# Side-chain replacements in an antibody Fv against a Duganella HigA protein

The target was a HigA family addiction module antidote protein from Duganella, possibly a single domain of it. The site was a largely helical surface where acidic side chains lay beside a hydrophobic patch.

Target sequence: MSASLQEIHPGEILREEFMKPLGLSEAELVSALDVPGGELIALIAEAGPVTQNLARALAAHFKVSVQFWLNLQAAYDAGMKENGGRQ

Starting Fv: VH: EVQLVQSGAEVKKPGESLKISCKGSGYTDTDVFIGWVRQMPGKGLEWMGIIFLASGMTRYSPSFQGQVTISADKSITTAYLQWSSLKASDTAMYYCARSPIGRATTFQHWGQGTLVTVSS VL: DIVMTQTPLSSPVTLGQPASISCRSSQSLQKSKSRRGLYWLQQRPGQPPRLLIYEASNRASGVPDRFSGSGAGTDFTLKISRVEAEDVGVYYCMQTEEVPFTFGGGTKVEIK

Predicted starting complex, target first:
Amino acid sequence: MSASLQEIHPGEILREEFMKPLGLSEAELVSALDVPGGELIALIAEAGPVTQNLARALAAHFKVSVQFWLNLQAAYDAGMKENGGRQ
Amino acid sequence: EVQLVQSGAEVKKPGESLKISCKGSGYTDTDVFIGWVRQMPGKGLEWMGIIFLASGMTRYSPSFQGQVTISADKSITTAYLQWSSLKASDTAMYYCARSPIGRATTFQHWGQGTLVTVSS
Amino acid sequence: DIVMTQTPLSSPVTLGQPASISCRSSQSLQKSKSRRGLYWLQQRPGQPPRLLIYEASNRASGVPDRFSGSGAGTDFTLKISRVEAEDVGVYYCMQTEEVPFTFGGGTKVEIK
């Protein structure tokens, strides 16, 4: 089991694996998604989770599954538990 | 197994148009990036741009912006690289590379290359 | 743009001896604490590029364990512990920290 995959915050995945390759700024993404801006900004900053609303909006925007985003959050949550809940 | 098969070699004259293809097999997923890389004769590798198959979103390296068009037909897992008017300086080998979406971008699969020769 | 500088340009090596290739970036390639946007590719004569190492130190599927990558920040190294005849080719580093993605100039490994 790779602990690194379970410890990667979904916000890092959004920034590094979607936004950077496509050259998308935070401002462009906030403008493009129809969600409360605070939730998206928090996710990008790794200060908040993938919510159900964000998962749906991100899935619609990037044309990937809602479950892809929810699975990233679940893997992160599981990884934080395996590290002894020290957070 | 994942494979990328590119269209065959092209011999063209300056001013002609061209569209080359990169067809994926061994997968039907559209949540993949396809990147295009140029290698001029005897030279290194140059990133040209990228497309996300599922959405059609593209990003070009600045030196290729406006010089080529990257597009895709996700129903057949195919990406394209297109010139409206070829120049002799477009003579090069062109590679496509695939990265599935995931926790890390890894261009693990590469096409065999398409040699484009542009000469009078 | 992030400039990627590879050394040496050419690395003639006796069969069975090690080779070491350096890649230096003009900016940090650190994505997070443990992740780095640095990749190594091999291009054998007449063949397309092949992924060897992703995220600085992880071997891609099917890559022999004589290949290893290390480094962080701006300084990265690819090592071949014992060069074999099939290792002849040009090696490129590539960064994905910033668009446009950029490559090093390449290092030609050849048998002397």
């Amino acid at each position: 089991m790779s602990a690194s995959l379970q410890e990667i915050h979904p916000g890092e995945i959004l920034r590094e694996e979607f936004m950077k390759p496509l050259g998308l700024s935070e401002a462009e993404l906030v403008s493009a998604l129809d969600v409360p801006g605070g939730e998206l900004i928090a996710l990008i900053a790794e200060a908040g989770p993938v919510t159900q609303n964000l998962a749906r909006a991100l899935a619609a925007h990037f044309k990937v599954s809602v479950q892809f985003w929810l699975n990233l959050q679940a893997a992160y949550d599981a990884g934080m538990k395996e590290n002894g809940g020290r957070q | 197994e994942v494979q990328l098969v590119q269209s065959g070699a092209e011999v063209k004259k300056p001013g002609e148009s061209l569209k080359i293809s990169c067809k994926g097999s061994g997968y039907t997923d559209t949540d993949v990036f396809i990147g295009w890389v140029r290698q001029m004769p005897g030279k290194g590798l140059e990133w040209m741009g990228i497309i996300f198959l599922a959405s059609g979103m593209t990003r070009y390296s600045p030196s290729f912006q406006g010089q080529v068009t990257i597009s895709a037909d996700k129903s057949i897992t195919t990406a394209y690289l297109q010139w409206s008017s070829l120049k002799a300086s477009d003579t090069a080998m062109y590679y496509c590379a695939r990265s599935p979406i995931g926790r890390a971008t890894t261009f693990q699969h590469w096409g065999q290359g398409t040699l484009v020769t542009v000469s009078s | 743009d992030i400039v990627m500088t590879q050394t040496p340009l050419s690395s003639p090596v006796t069969l069975g001896q090690p080779a070491s290739i350096s890649c230096r970036s003009s900016q940090s390639l650190q994505k997070s604490k443990s992740r780095r946007g640095l990749y190594w590719l091999q291009q054998r004569p007449g063949q397309p590029p092949r992924l060897l190492i992703y995220e600085a130190s992880n071997r891609a599927s099917g890559v022999p364990d004589r290949f290893s990558g290390s480094g962080a920040g701006t300084d990265f190294t690819l090592k071949i512990s014992r060069v074999e005849a099939e290792d002849v080719g040009v090696y490129y580093c590539m960064q994905t920290e910033e668009v446009p993605f950029t490559f090093g100039g390449g290092t030609k490994v050849e048998i002397k």

Numbering is sequential along each chain and follows no antibody scheme. Binder residues are marked HC (heavy chain) or LC (light chain), and unmarked residues belong to the target. The acidic part of the site comprised E12, E16 and E17, next to K20, and the hydrophobic part included F18, P21, L22, F62, V64 and F68.

However plausible, the structures and binding effects were all computed, and none was measured. Each mutant was made from the best design so far, the incumbent, and compared with it.

## HC R59V and HC I101R

In the starting design, HC R59 rested against L22 and G23, and HC I101 against F18 and F68. The mutant with valine and arginine at these positions ranked far worse. The valine kept L22, but the new arginine found no steady partner, the pose shifted, and hydrogen bonds to E17 and K20 were lost. A charge probably suited the aromatic patch poorly, although the two replacements were not separated.

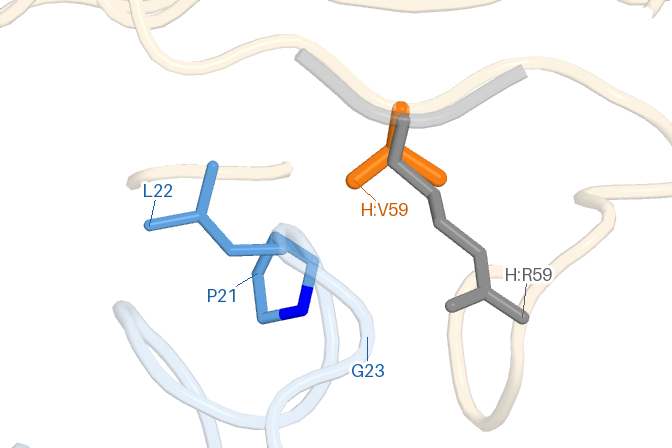
HC R59V is shown with the old side chain in gray, the new one in orange, and target P21, L22 and G23 in blue. In every panel, a dashed line is a polar contact in that particular model; some don't hold up in repeat predictions, and the text doesn't count them.

## HC R103E

Glutamate replaced HC R103, a CDR-H3 residue that lay across L5, I8 and I13. The change was predicted to diminish binding. The shorter side chain gave up that packing and only grazed E17, and a negative charge may have been unwelcome so near the acidic helix.

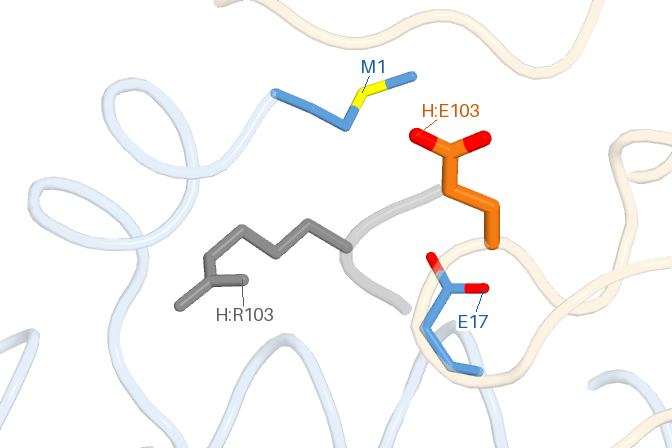
HC R103E is shown near target M1 and E17, with the old binder laid onto the new pose.

## HC I50M and LC K31H

Methionine replaced HC I50, which touched P21, and histidine replaced LC K31, which formed a salt bridge with E16. This mutant scored below the incumbent. Both new residues still met their partners, but the salt bridge disappeared, as did the contact of LC F101 with P21 and the backbone hydrogen bond from HC T105 to E17. New hydrogen bonds from HC R59 to the target backbone apparently did not compensate. Neither replacement could be singled out.

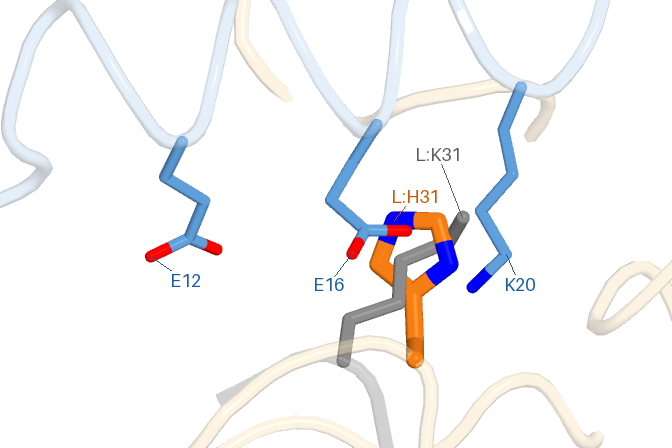
LC K31H is shown with target E12, E16 and K20.

## LC K31S

LC K31, the CDR-L1 lysine paired with E16, was changed to serine alone. The mutant ranked better and became the incumbent. The serine only brushed E16 and K20, but CDR-H3 gained contacts with E17, through packing by HC I101 and a backbone hydrogen bond from HC A104. The salt bridge thus appeared dispensable, and the benefit may have come from a better-seated CDR-H3.

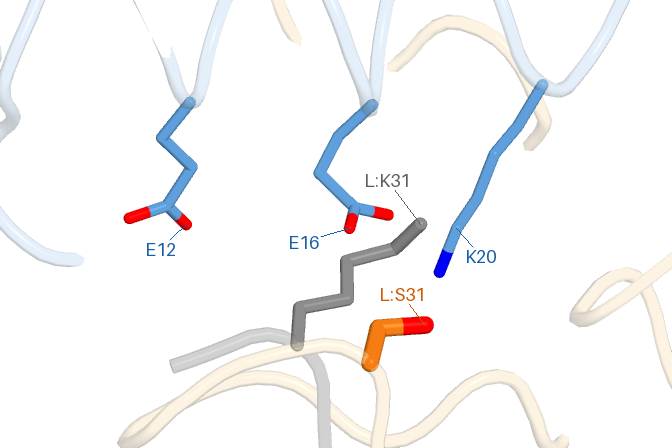
LC K31S is shown with target E12, E16 and K20.

## LC N58W

Tryptophan replaced LC N58, a CDR-L2 residue with no stable contact with the target. The ranking was essentially unchanged, and the incumbent stayed. The large ring made no lasting contact either, consistent with a position outside the interface.

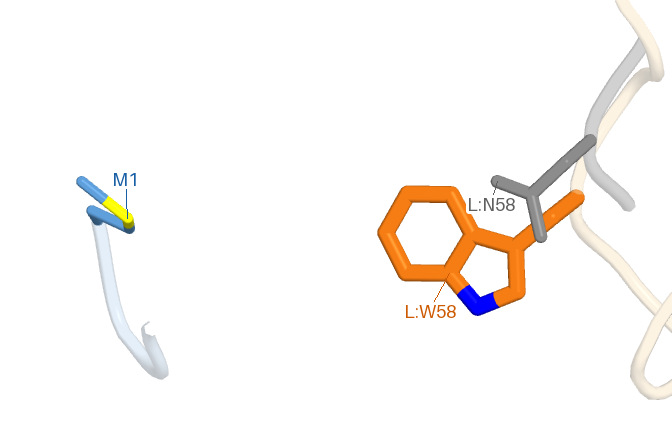
LC N58W is shown with target M1.

## HC F33L

HC F33 in CDR-H1, whose ring covered P21 and L22, was changed to leucine. The result scored below the incumbent. Leucine reached only P21, and although HC F52 picked up L22, HC A104 lost its hydrogen bond to E17. The broad face of an aromatic ring probably filled this space better.

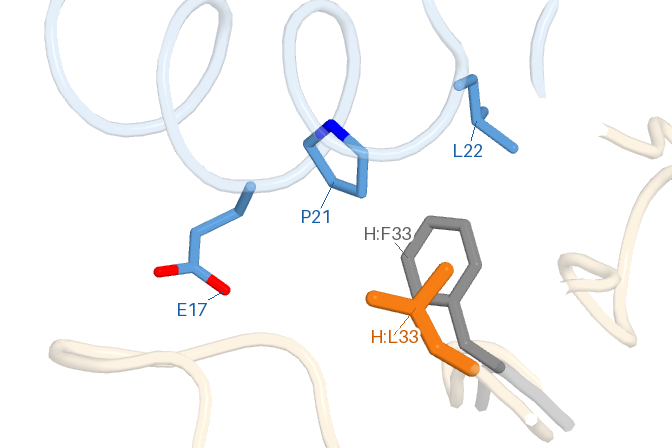
HC F33L is shown with target E17, P21 and L22.

## HC A54G and HC R103G

Glycines replaced HC A54, which sat against K63, and HC R103, which in this incumbent only skimmed E17. Together they were predicted to diminish binding. HC G103 made a backbone hydrogen bond to E17 and CDR-L1 gained bonds to R15 and E16, but HC G54 scarcely reached the target, HC F52 lost F62, and HC A104 lost its bond to E17. Reduced packing or greater loop flexibility may have been responsible, with the share of each glycine unknown.

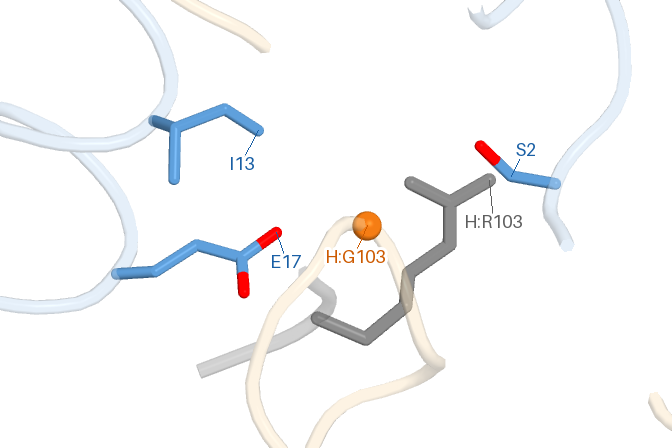
HC R103G is shown near target S2, I13 and E17, with the old binder laid onto the new pose.

## LC R35T

Threonine replaced LC R35, which formed salt bridges with E12 and E17 and leaned on E16. The mutant ranked worse. Threonine made no steady contact, and the neighboring LC R36 took over the same glutamates. The substitute arginine seemingly served less well, perhaps because the loop had to adjust to present it.

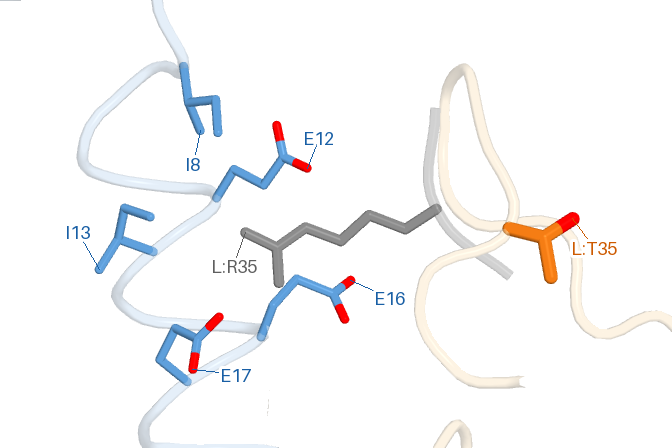
LC R35T is shown with target I8, E12, I13, E16 and E17.

## LC V99K

LC V99 in CDR-L3, in light contact with K20, P21 and G23, was changed to lysine. This mutant scored far below the incumbent. No reliable pose was obtained, so contacts could not explain the result. A long cationic side chain beside K20 might have brought both crowding and repulsion.

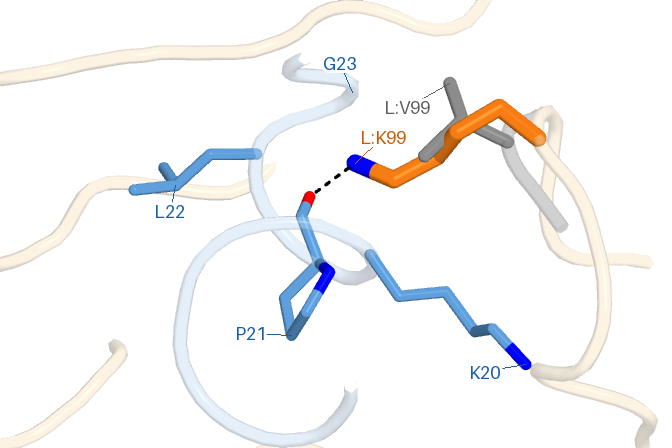
LC V99K is shown with target K20, P21, L22 and G23.

## HC R59Q and LC N58D

Glutamine replaced HC R59, which lay against L22 and G23 and hydrogen-bonded to the G23 backbone, while aspartate replaced the noncontacting LC N58. The pair ranked about level with the incumbent and was not kept. Glutamine touched L22 and bonded to its backbone, and the aspartate stayed clear of the target. A neutral hydrogen-bond donor therefore seemed able to stand in for this arginine.

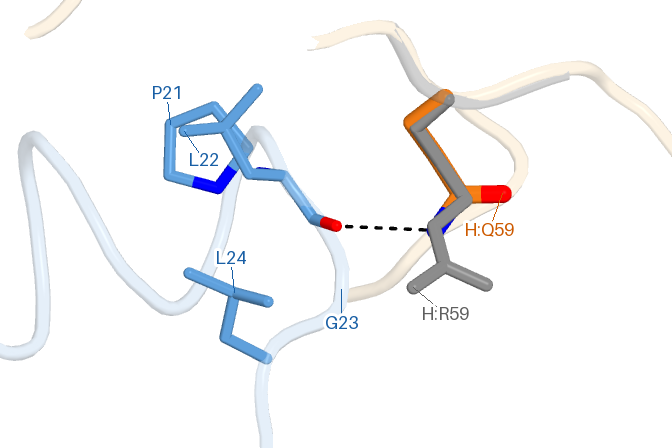
HC R59Q is shown with target P21, L22, G23 and L24.

## HC A54W and HC M57Q

In CDR-H2, tryptophan replaced HC A54, next to K63, and glutamine replaced HC M57, nestled among L22, H61 and F62. The combination was predicted to diminish binding greatly. The complex could not be modelled with confidence. Excess bulk at the first position and a polar amide on hydrophobic surface at the second were both possible causes.

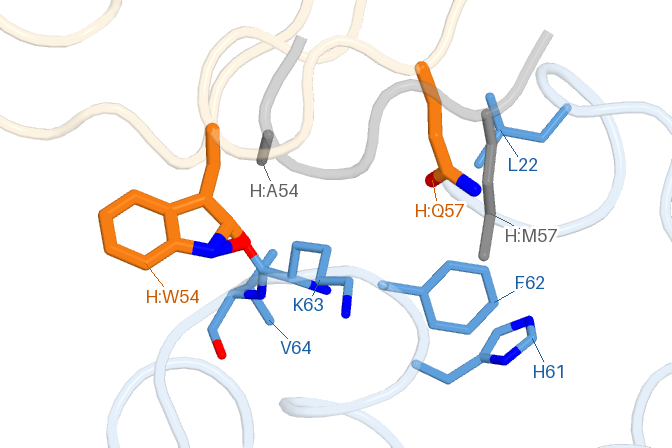
HC M57Q and HC A54W are shown with target L22, H61, F62, K63 and V64.

## HC M57L

The same methionine, in contact with L22, H61 and F62, was changed to leucine alone. The mutant scored above the incumbent and succeeded it, carrying LC K31S along. Leucine touched the same residues, so the contacts did not explain the gain. Its branched, less flexible side chain may have fitted the patch at a lower entropic cost.

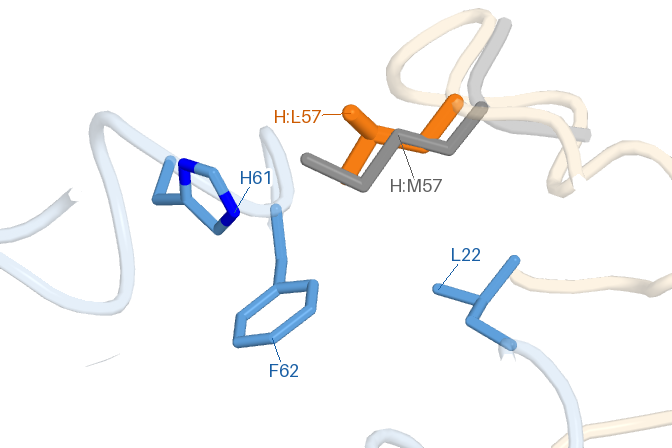
HC M57L is shown with target L22, H61 and F62.

## HC I101G and LC R35K

Glycine replaced HC I101, which pressed against E17, F18 and F68, and lysine replaced LC R35, now salt-bridged to E16 and E17. This mutant ranked far worse. The glycine had no stable contact, and adjacent HC G102 lost its backbone hydrogen bond to E17. Lysine kept the bridge to E17 but not that to E16. Uncovering the aromatic patch looked like the larger loss, although neither replacement was tested alone.

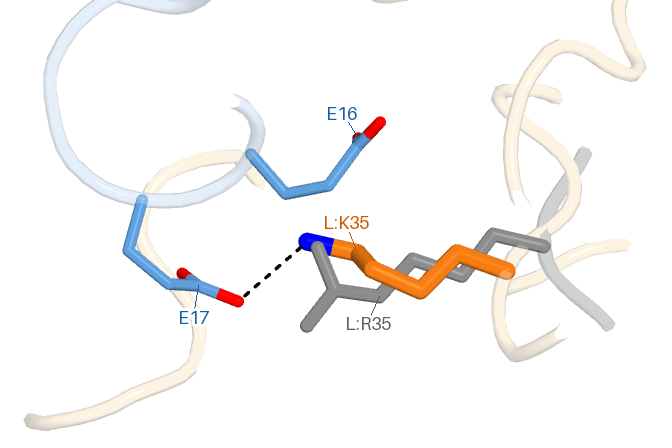
LC R35K is shown with target E16 and E17.

## HC S55Y

HC S55, tucked against F62 and K63, was changed to tyrosine. The replacement was predicted to diminish binding sharply. The mutant gave no trustworthy pose from which to read contacts. The CDR-H2 turn probably lay too close to the target to accept a ring.

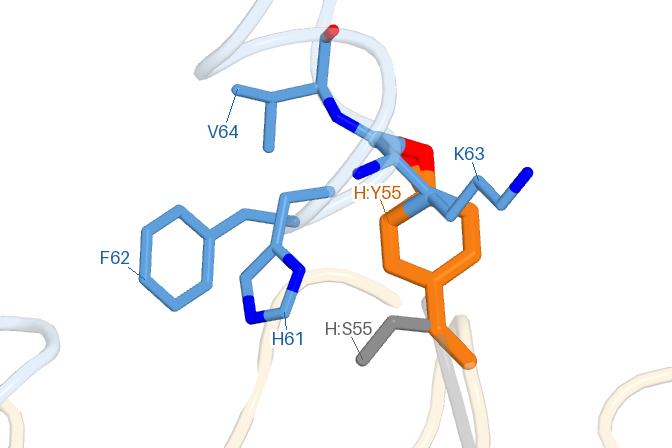
HC S55Y is shown with target H61, F62, K63 and V64.

## HC F33Y and HC Q108E

Tyrosine replaced HC F33, which by now touched E17, P21 and L22, and glutamate replaced HC Q108, which had no steady partner on the target. The pair was predicted to boost binding, and both were carried forward. Tyrosine retained P21 and L22 and added a hydrogen bond to the E17 backbone, while HC A104 gained contact with P21. The new hydroxyl offered a likely explanation, but an indirect effect of HC E108, still out of contact, could not be excluded.

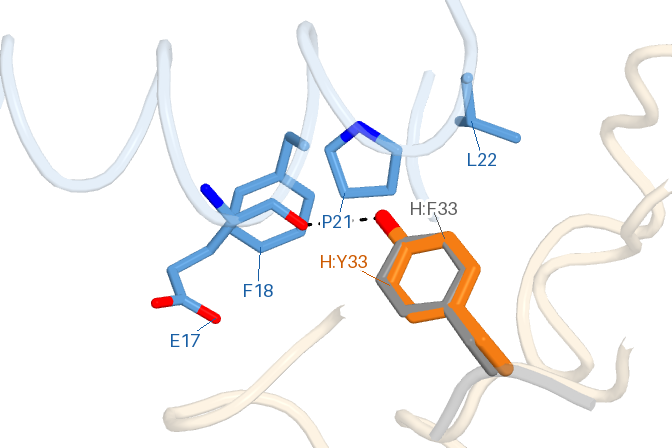
HC F33Y is shown with target E17, F18, P21 and L22.

## HC L57Y

HC L57, seated on L22, H61 and F62, was changed to tyrosine. The mutant scored below the incumbent. Tyrosine lost H61 and F62 and made only glancing contact with L22. This spot had accommodated methionine and leucine but was probably the wrong shape for a large, rigid ring.

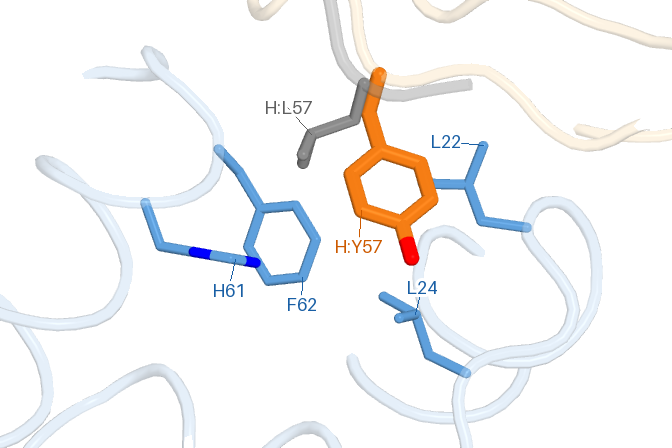
HC L57Y is shown with target L22, L24, H61 and F62.

## HC G102Y and LC S31R

Tyrosine replaced HC G102, whose backbone bonded to E17, and arginine replaced LC S31, which now hydrogen-bonded to E16 and K20. The mutant scored on a par with the incumbent, which was retained. Tyrosine preserved the backbone bond and added packing against L5, I13 and F68, whereas arginine lost the serine's bonds and brought its charge close to K20. A gain and a loss may have cancelled, or both replacements may have mattered little.

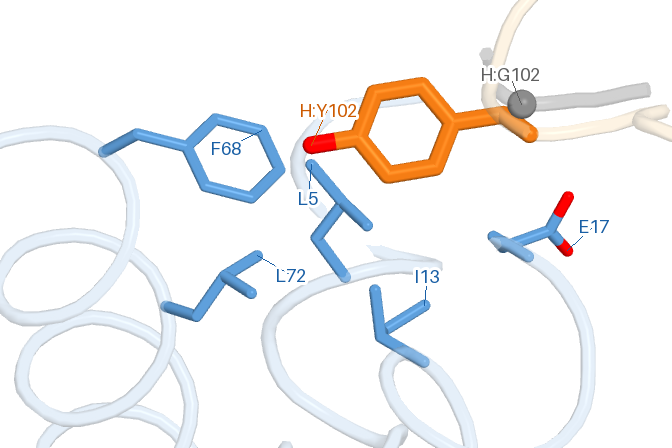
HC G102Y is shown with target L5, I13, E17, F68 and L72.

## The design with HC F33Y, HC M57L, HC Q108E and LC K31S

The best design combined these four replacements. It ranked far better than the start, and its interface was predicted with confidence.

Final Fv: VH: EVQLVQSGAEVKKPGESLKISCKGSGYTDTDVYIGWVRQMPGKGLEWMGIIFLASGLTRYSPSFQGQVTISADKSITTAYLQWSSLKASDTAMYYCARSPIGRATTFEHWGQGTLVTVSS VL: DIVMTQTPLSSPVTLGQPASISCRSSQSLQSSKSRRGLYWLQQRPGQPPRLLIYEASNRASGVPDRFSGSGAGTDFTLKISRVEAEDVGVYYCMQTEEVPFTFGGGTKVEIK

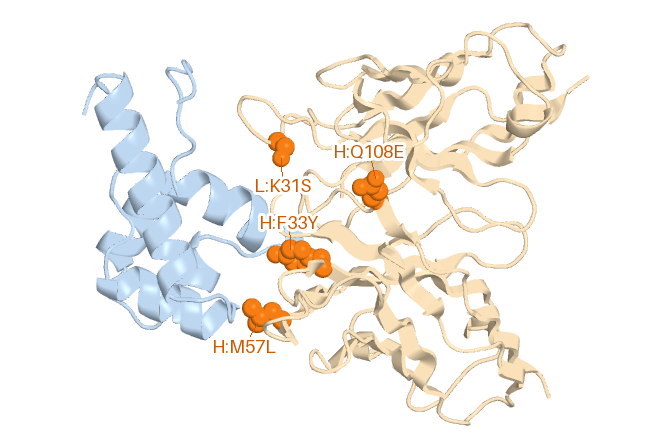
The whole final complex is shown with the target in pale blue, the binder in pale orange, and side chains that differ from the start as orange spheres.

On the hydrophobic patch, the predictions favored side chains closely matched to the available space. These were an aromatic ring at HC 33 over P21 and L22 (tyrosine in the best design), leucine at HC 57 against L22, H61 and F62, and isoleucine at HC 101 against F18 and F68, though the last was varied only in pairs. HC F52, never varied, also covered this patch, with small residues at HC 54 and HC 55 close to K63.

Along the acidic helix, the favored arrangement held E17 through backbone hydrogen bonds from HC 102 to HC 104 and a salt bridge from arginine at LC 35. Serine was preferred to lysine at LC 31, and LC E97 paired with K20. At the edge of the site, HC 59 appeared to accept arginine or glutamine as a donor to the target backbone, while LC 58 seemed to matter little.

The predictions argued against tyrosine at HC 55 or HC 57, leucine at HC 33, lysine at LC 99, glutamate at HC 103 and a short side chain at LC 35. With less certainty, since the evidence came from paired replacements, they also argued against arginine or glycine at HC 101, bulk at HC 54 and a polar amide at HC 57.